Researcher: The target is a bacterial ABM domain-containing protein, or possibly one domain of it.

Target sequence: MSIWVILKSQVKSEKYDDLMGFLEKNLPRVRSFPGCFGVSVQRSSDDRTMLFQERWLSRSHHESYLESISQNGVMEALAGFLEKPPEILYLEDVDI

Starting antibody Fv: VH: EVQLVESGGGLVQPGGSLRLSCAASGFTSSLSIIHWVRQAPGKGLEWVASIDTREGSTYYADSVKGRFTISADTSKNTAYLQMNSLRAEDTAVYYCARFHVFWGLDYWGQGTLVTVSS VL: DIQMTQSPSSLSASVGDRVTITCRASQSIDISVAWYQQKPGKAPKLLIYSSATLPSGVPSRFSGSRSGTDFTLTISSLQPEDFATYYCQQQNFYVLTFGQGTKVEIK

Folding the sequences together gives this model.
């Protein structure tokens, strides 16, 4: 059963535009990664909160993606834009 | 396999010095934040210091500022905690731990005991 | 500068009991919390991150929740291997803050 992955991030003051440039380069990579069905990105009106809503085949496919970016420097570069570690939720659809 | 091994603990008199080592194996070079966390006998966990080895940034708890220095030698995959002007209240098991951006301190060493006693 | 106040400091429980441990942040800001389990003589083990997310391999009887500045660790049915000390920790990159710990003992 496919799952939702929600990432909630706090963006450093004055880093929003730099983060947008980073995402423009890197989102195609995550969207094409095995098991990724899609990624949408939302922001708060003050540009300090950024939400990533992702659909994945499974949690382990998403964890494989995280492992991939921990080995190529992308994870560390992402952390440079953030005030604190992002929150991660793994969610299943509710049948209602 | 990711592994952290602390060493360098021992018995030392007040005012003395020790250098702790944290040898890492199995880590890739893409993530390099290492924390030292200590635990006095029968007490809770206390964060001590951290280093971002990519940027060289260092951070210290107020209780150890000016006495302890954290450093790293990336060619040896090793972090160090130089402890000077040791006090009885520094007696603790010292853990090193790897920080993962998404889930925190996911790997811990076994700890090394530092005893500061006359 | 965030302080984490953990309660209770200890509790006694029987196998099968539901156990709840609370960690309160000193500030009303958007933070997340990790929980660690530590058995005597052992290093701490990551139990929960992002306030409510379980790492792979952690039993589903463990859960985490958040209400405002209150963070809760719940063990739905205590098992013999769950007698340990539990720590909350405010998640940060460089400067970390731990709660004081909660010792869960057998009744």
């Amino acid at each position: 059963m496919s799952i939702w992955v929600i990432l909630k991030s706090q963006v450093k003051s004055e880093k929003y535009d730099d983060l947008m440039g980073f995402l423009e380069k890197n989102l195609p990579r995550v969207r094409s990664f095995p098991g990724c069905f899609g990624v949408s990105v939302q922001r708060s009106s003050d540009d300090r909160t950024m939400l990533f809503q992702e659909r994945w085949l499974s949690r382990s496919h998403h964890e494989s993606y995280l492992e991939s970016i921990s080995q190529n420097g992308v994870m560390e570069a992402l952390a440079g834009f953030l005030e604190k570690p992002p929150e991660i939720l793994y969610l299943e659809d509710v049948d209602i | 396999e990711v592994q952290l091994v602390e060493s360098g603990g021992g018995l030392v008199q007040p005012g003395g010095s020790l250098r702790l080592s944290c040898a890492a194996s199995g880590f890739t070079s893409s993530l390099s934040i290492i924390h030292w966390v200590r635990q006095a006998p029968g007490k809770g966990l206390e964060w001590v210091a951290s280093i971002d080895t990519r940027e060289g940034s260092t951070y210290y708890a107020d209780s150890v500022k000016g006495r302890f220095t954290i450093s790293a030698d990336t060619s040896k995959n090793t972090a160090y905690l130089q402890m000077n002007s040791l006090r009885a209240e520094d007696t603790a098991v010292y853990y090193c731990a790897r920080f993962h951006v998404f889930w925190g301190l996911d790997y811990w060493g076994q700890g090394t005991l530092v005893t500061v006693s006359s | 500068d965030i302080q984490m106040t953990q309660s209770p400091s200890s509790l006694s429980a029987s196998v099968g009991d539901r156990v709840t441990i609370t960690c309160r942040a000193s500030q009303s800001i958007d933070i997340s919390v990790a929980w660690y389990q530590q058995k005597p003589g052992k290093a701490p083990k990551l139990l929960i991150y992002s306030s409510a997310t379980l790492p792979s391999g952690v039993p589903s009887r463990f859960s985490g929740s958040r209400s405002g500045t209150d963070f809760t660790l719940t063990i739905s049915s205590l098992q013999p291997e769950d007698f340990a000390t539990y720590y909350c920790q405010q998640q940060n990159f460089y400067v970390l803050t731990f709660g004081q710990g909660t010792k869960v003992e057998i009744k």

What is the site like?

Modeller: It spans a helical face, including R59, L66, M75 and E76, a loop from L82 to P86, and a strand carrying E87, I88 and Y90. Numbering is sequential along each chain, and residues not marked heavy or light are the target's. All structures and binding effects here are computed from a prediction of the interface, not measured.

Researcher: Take light T53Y, S56Y and N92K. Light T53 hydrogen-bonds to the I88 backbone and touches Y90; light S56 grazes R59 and E63, and light N92 grazes E83 and P85.

Modeller: The calculation disfavors this candidate. Light Y53 lies against R59 and Y90, bonding to the Y90 backbone instead, while light Y56 makes no lasting contact. Light S50 stops packing against the strand, so the bulky ring may disturb the fit.

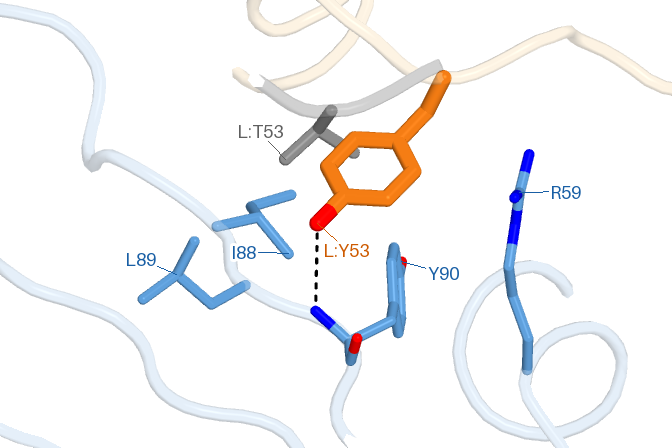
Light T53Y near target R59, I88 and Y90, with the old side chain gray, the new one orange and target residues blue. Here and below, any dashes link polar atoms that lie close in one sampled model; the discussion ignores those that don't recur across predictions.

Researcher: Back on the starting design, what about heavy V101L with light S32N and T53N? Heavy V101 touches M75 and A79, light S32 touches E87, and light T53 holds the I88 backbone.

Modeller: Predicted affinity increases, making this the best design so far. Heavy L101 also reaches L78, P85 and P86, and both asparagines preserve their predecessors' contacts. Fuller coverage of a nonpolar patch plausibly helps, though no change is tested alone.

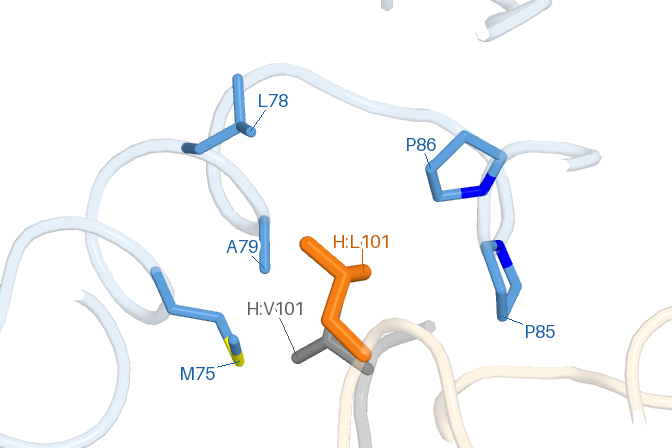
Heavy V101L beside target M75, L78, A79, P85 and P86.

Researcher: Add heavy R54K with light S51N and N92S. Heavy R54 meets E76 and bonds to its backbone, light S51 has no steady partner, and light N92 skims E83 to P85.

Modeller: This is a better predicted binder, and all three changes carry forward. Heavy K54 keeps a positive charge against E76 but drops the backbone bond. Light N51 brushes E87, and light S92 brushes P85. These modest shifts don't explain the gain.

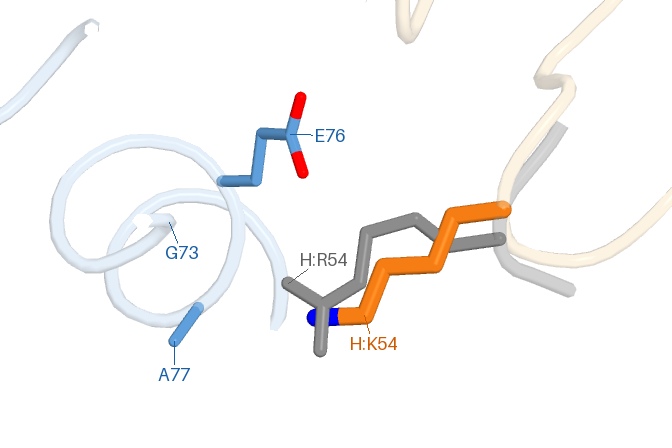
Heavy R54K beside target E76.

Researcher: Next come heavy S29T and K54D with light D30K. Heavy S29 grazes S70 and Q71, and heavy K54 meets E76. Light D30, near E87, forms a salt bridge with K8 and a backbone bond to K84.

Modeller: Predicted affinity decreases sharply, and the antibody has no reliable placement. The charge reversals would put aspartate by E76 and lysine by K8, so repulsion is a likely cause.

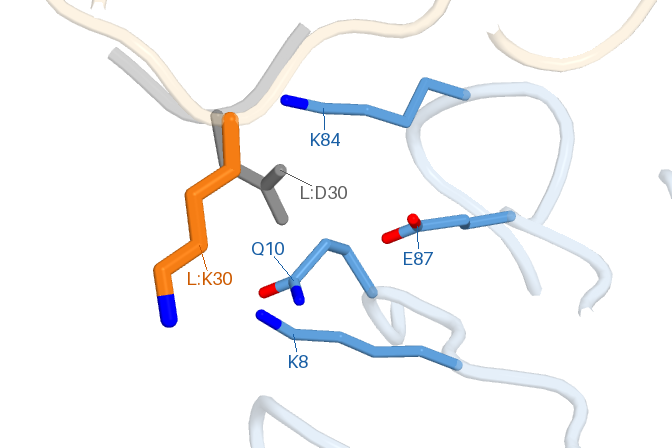
Light D30K, laid onto the earlier pose, near target K8, K84 and E87.

Researcher: And light Y49D, S50D and S92Y? Light Y49, a framework residue, bonds to R59, light S50 bonds to the I88 backbone, and light S92 skims P85.

Modeller: The calculation strongly disfavors them and settles on no clear pose. Aspartate might seem to suit R59, but E63 and E87 are also close, and burying adjacent negative charges is probably costly.

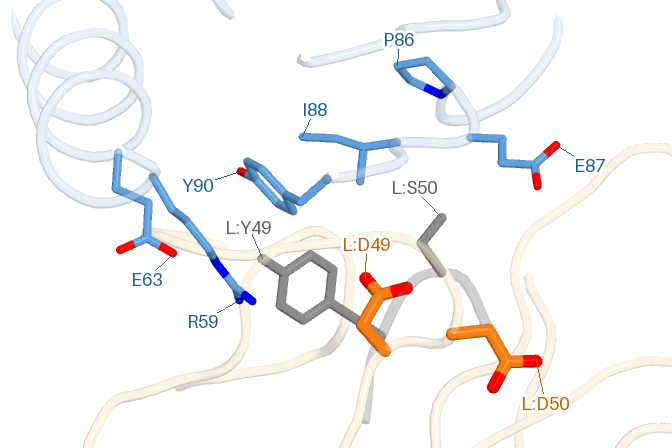
Light Y49D and S50D, laid onto the earlier pose, near target R59, E63, E87 and I88.

Researcher: Consider heavy F102K with light S50F and F93R. Heavy F102 sits among L7, L66, M75 and P86, light S50 holds the I88 backbone, and light F93 covers A79 and L82 through P85.

Modeller: That is a much poorer predicted binder, with no dependable arrangement. Charges replace rings that shield nonpolar surface, and light position 50 loses its hydroxyl. Any of these could be responsible.

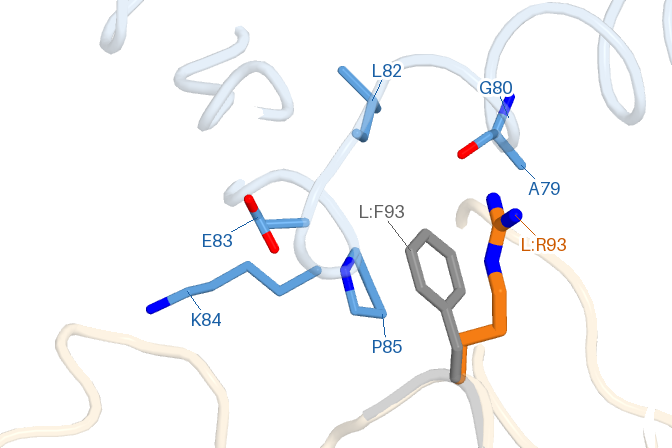
Light F93R, laid onto the earlier pose, beside target A79 and L82 through P85.

Researcher: What of heavy L31I and F99L with light I29K and F93W? Heavy F99 touches P85 and light F93 covers the loop; the other two have no steady contact.

Modeller: Together they are predicted to boost binding, giving a new best design so far. Light W93 covers the same residues, and the other three make no lasting contact. Heavy L101 shifts from A79 and P86 toward E76, and light D30 exchanges its K8 salt bridge for contact with Q10. The broader ring may fit the loop better, but its share is uncertain.

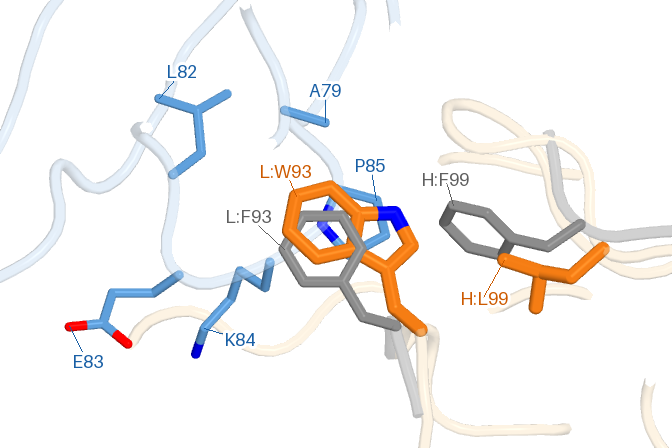
Light F93W and heavy F99L near target A79 and L82 through P85.

Researcher: From there, try heavy L101P with light N51Q, L54G and S92N. Heavy L101 touches M75 and E76, light N51 now bonds to E87, light L54's backbone bonds to R59, and light S92 grazes P85.

Modeller: Predicted affinity decreases greatly. The light replacements keep those contacts, but heavy P101 touches only M75. Hydrogen bonds from heavy T28 to E67, heavy S32 to E76 and light Y49 to R59 disappear. Proline and glycine may alter how the loops sit.

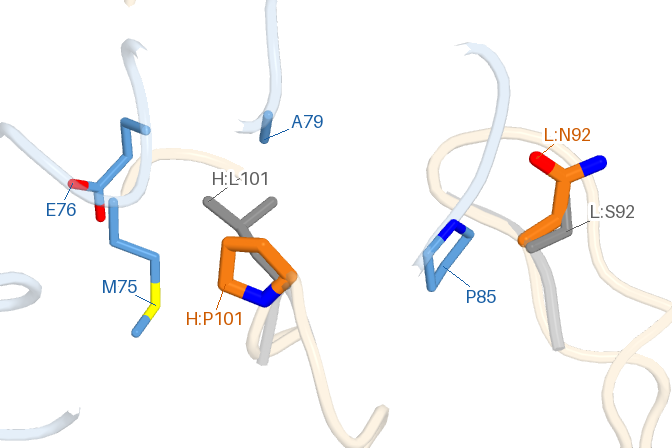
Heavy L101P and light S92N near target M75, E76 and P85.

Researcher: Suppose starting residues return, through heavy L101V and light N53T, S92N and W93F. Currently heavy L101 meets M75 and E76, light N53 meets I88 and Y90, and light S92 and W93 face the loop.

Modeller: The reversal is strongly disfavored by the calculation. Heavy V101 trades E76 for A79, while light T53 and F93 keep the same partners. Bonds from heavy T28 to Q71 and light Y49 to R59 vanish. At least some of the replaced residues appear to matter, perhaps through snugness of fit.

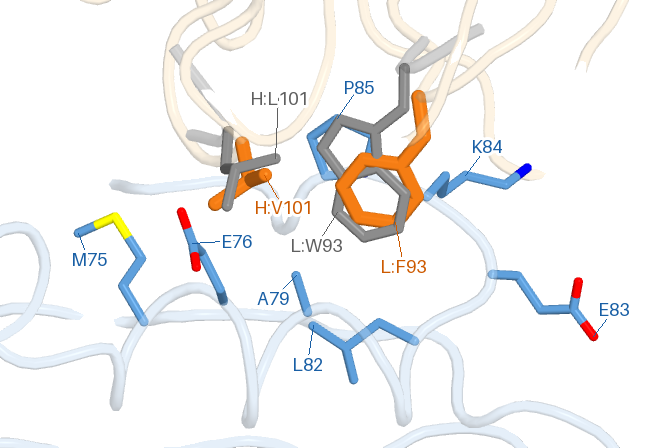
Light W93F and heavy L101V near target M75, E76, A79 and P85.

Researcher: How about heavy S29G with light N32Q and S92A? The present residues touch Q71, E87 and, faintly, P85, respectively.

Modeller: These are predicted to diminish binding. Heavy G29 leaves Q71, though light Q32 and A92 retain their partners. Heavy H100 gains a bond to S70, but those from heavy T28 to E67 and light N51 to E87 go. The longer glutamine may disrupt the arrangement around E87.

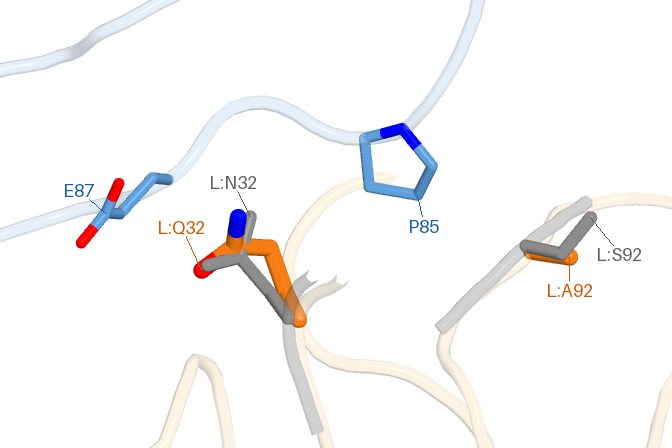
Light N32Q and S92A beside target P85 and E87.

Researcher: Now light N32S, S50D and N53Y. Light N32 rests against E87, while light S50 and N53 both bond to the I88 backbone.

Modeller: The result is a far poorer predicted binder whose position is uncertain. Both bonding partners of I88 are replaced, one by an acid near E87, which probably undermines the hold on the strand.

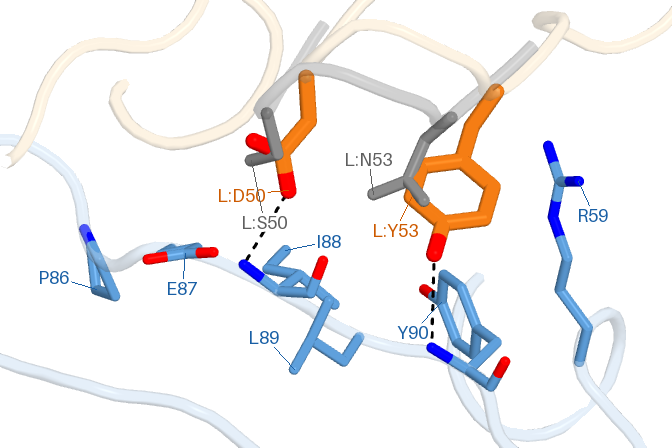
Light N53Y and S50D near target R59, E87, I88 and Y90.

Researcher: Take heavy K54Y and F102L with light S50K and W93F. Heavy K54 now forms a salt bridge with E76, and heavy F102 contacts L66, M75, P86 and I88. Light S50 holds the strand, and light W93 the loop.

Modeller: Predicted affinity decreases steeply, and no convincing complex emerges. The salt bridge becomes impossible, hydrophobic side chains shrink and a long lysine replaces serine, so the cause can't be singled out.

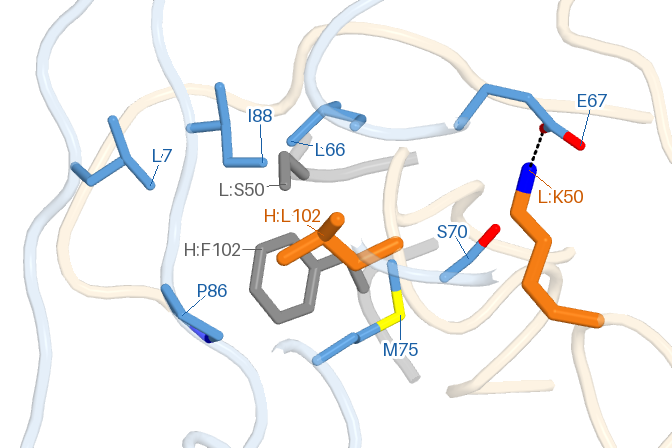
Heavy F102L and light S50K near target L66, M75, P86 and I88.

Researcher: What happens with heavy F102Y and light Y49K and W93E? Heavy F102 occupies the L66 and M75 patch, light Y49 bonds to R59, and light W93 lies along L82 to P85.

Modeller: The calculation heavily disfavors this candidate, leaving its pose unresolved. Lysine would face R59, glutamate would approach E83, and tyrosine would bring a hydroxyl into nonpolar surroundings. Each is a plausible penalty.

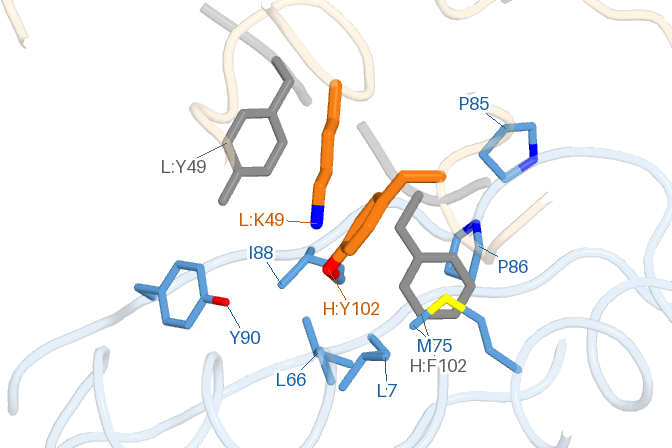
Heavy F102Y and light Y49K near target L66, M75, P86 and I88.

Researcher: Consider light D30S, S50Y, N51D and N53S. Light D30 contacts Q10 and K84, light N51 bonds to E87, and light S50 and N53 bond to the I88 backbone.

Modeller: They are predicted to diminish binding greatly. The antibody shifts: light Y50 bonds to R59 and P86, light S53 to R59 and E63, and light S30 to E87, while light D51 loses contact. Heavy E55 gains a salt bridge with K12. These apparently cannot replace the lost bonds to I88 and those from heavy T28 and S32 to the helical face.

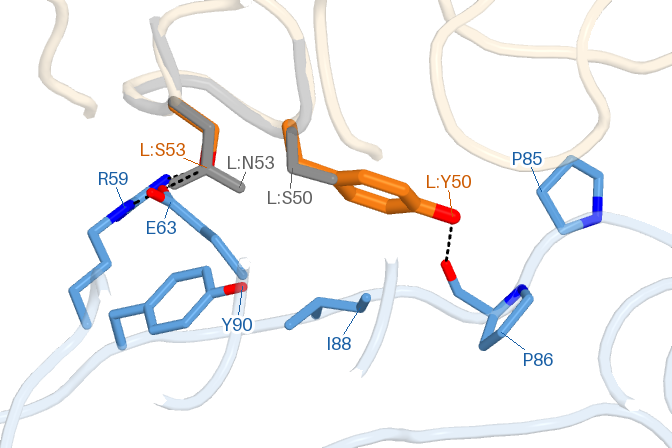
Light S50Y and N53S, with the old binder laid onto the new pose, near target R59, E63, P86 and I88.

Researcher: And heavy E55L, L101P and W103L? Heavy E55 has no steady partner, heavy L101 touches M75 and E76, and heavy W103 touches L66.

Modeller: Predicted affinity decreases. Heavy P101 keeps only M75, and neither new leucine makes lasting contact. Thinner coverage of the helical face is the likely reason.

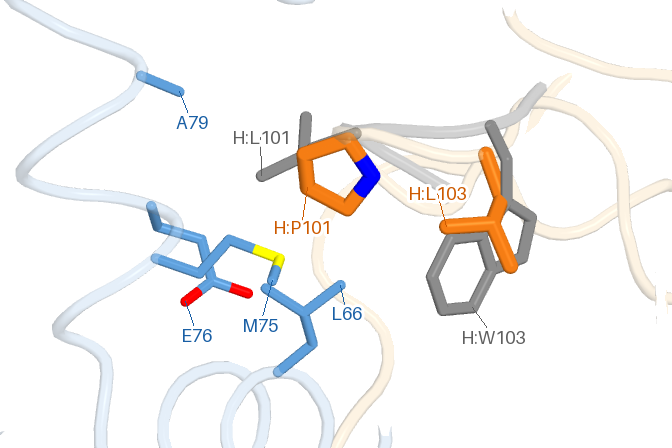
Heavy L101P and W103L near target L66, M75 and E76.

Researcher: Next, heavy S29T and L101T with light N53F. Heavy S29 touches Q71, heavy L101 touches M75 and E76, and light N53 contacts I88 and Y90.

Modeller: This is a much poorer predicted binder. Heavy T29 loses Q71, heavy T101 retains only M75, and heavy T28 loses its hydrogen bonds. Light F53 lies against R59, L89 and Y90, but neither it nor light S50 bonds to I88. Extra packing seems a weak substitute for those polar contacts.

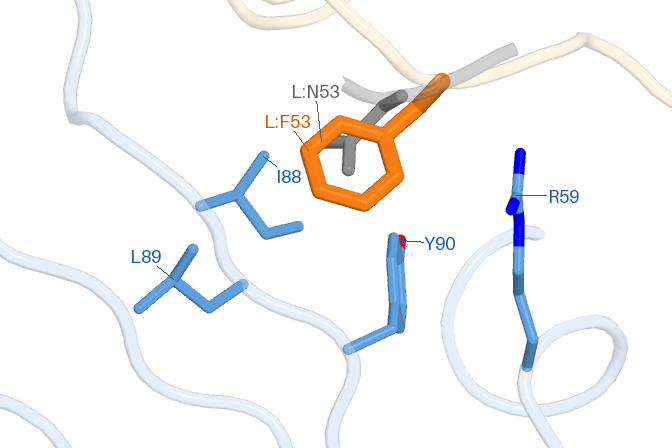
Light N53F beside target R59, I88, L89 and Y90.

Researcher: What about heavy K54G with light N53P and W93Y? Heavy K54 pairs with E76, light N53 bonds to I88, and light W93 covers the loop.

Modeller: The calculation strongly disfavors them and finds no trustworthy pose. Glycine cannot form the salt bridge and proline cannot donate a hydrogen bond, so tyrosine need not be the cause.

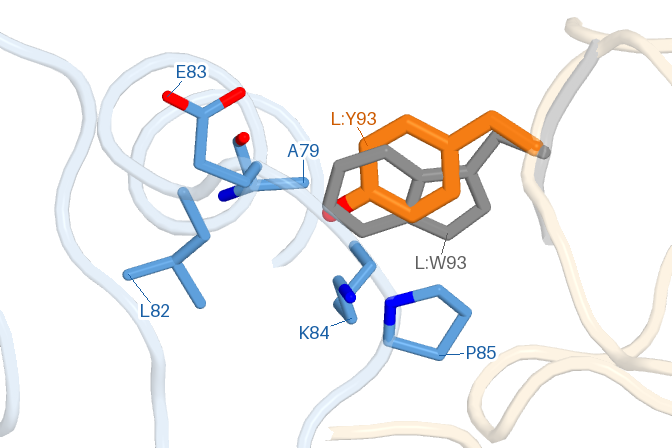
Light W93Y, laid onto the earlier pose, beside target A79 and L82 through P85.

Researcher: Which design comes out best overall?

Modeller: The one combining heavy L31I, R54K, F99L and V101L with light I29K, S32N, S51N, T53N, N92S and F93W. It is a far better predicted binder than the start, with a confidently modelled interface.

Final sequences: VH: EVQLVESGGGLVQPGGSLRLSCAASGFTSSISIIHWVRQAPGKGLEWVASIDTKEGSTYYADSVKGRFTISADTSKNTAYLQMNSLRAEDTAVYYCARLHLFWGLDYWGQGTLVTVSS VL: DIQMTQSPSSLSASVGDRVTITCRASQSKDINVAWYQQKPGKAPKLLIYSNANLPSGVPSRFSGSRSGTDFTLTISSLQPEDFATYYCQQQSWYVLTFGQGTKVEIK

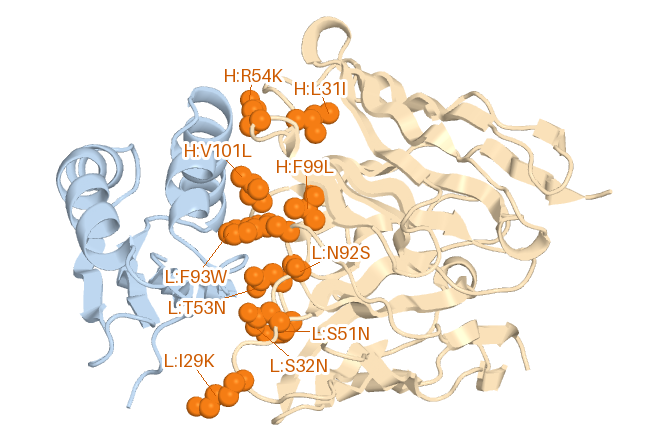
The final complex, with the target pale blue, the binder pale orange and side chains that differ from the start as orange spheres.

Researcher: So what does this target want from a binder?

Modeller: The predictions favor large hydrophobic side chains over the helical face and loop: heavy L101, F102 and W103 around M75 and L66, and light W93 along L82 to P85. On the strand they favor compact polar residues, with light S50 and N53 bonding to the I88 backbone and light N32 and N51 meeting E87. Heavy K54 supplies a positive charge for E76, while heavy T28 and S32 and light Y49 hydrogen-bond to the helices.

They disfavor candidates with charges replacing the aromatic rings, like charges facing each other, bulky rings at light 50 or 53, or smaller residues at heavy 101. Because the changes always come in groups, each single preference remains an inference.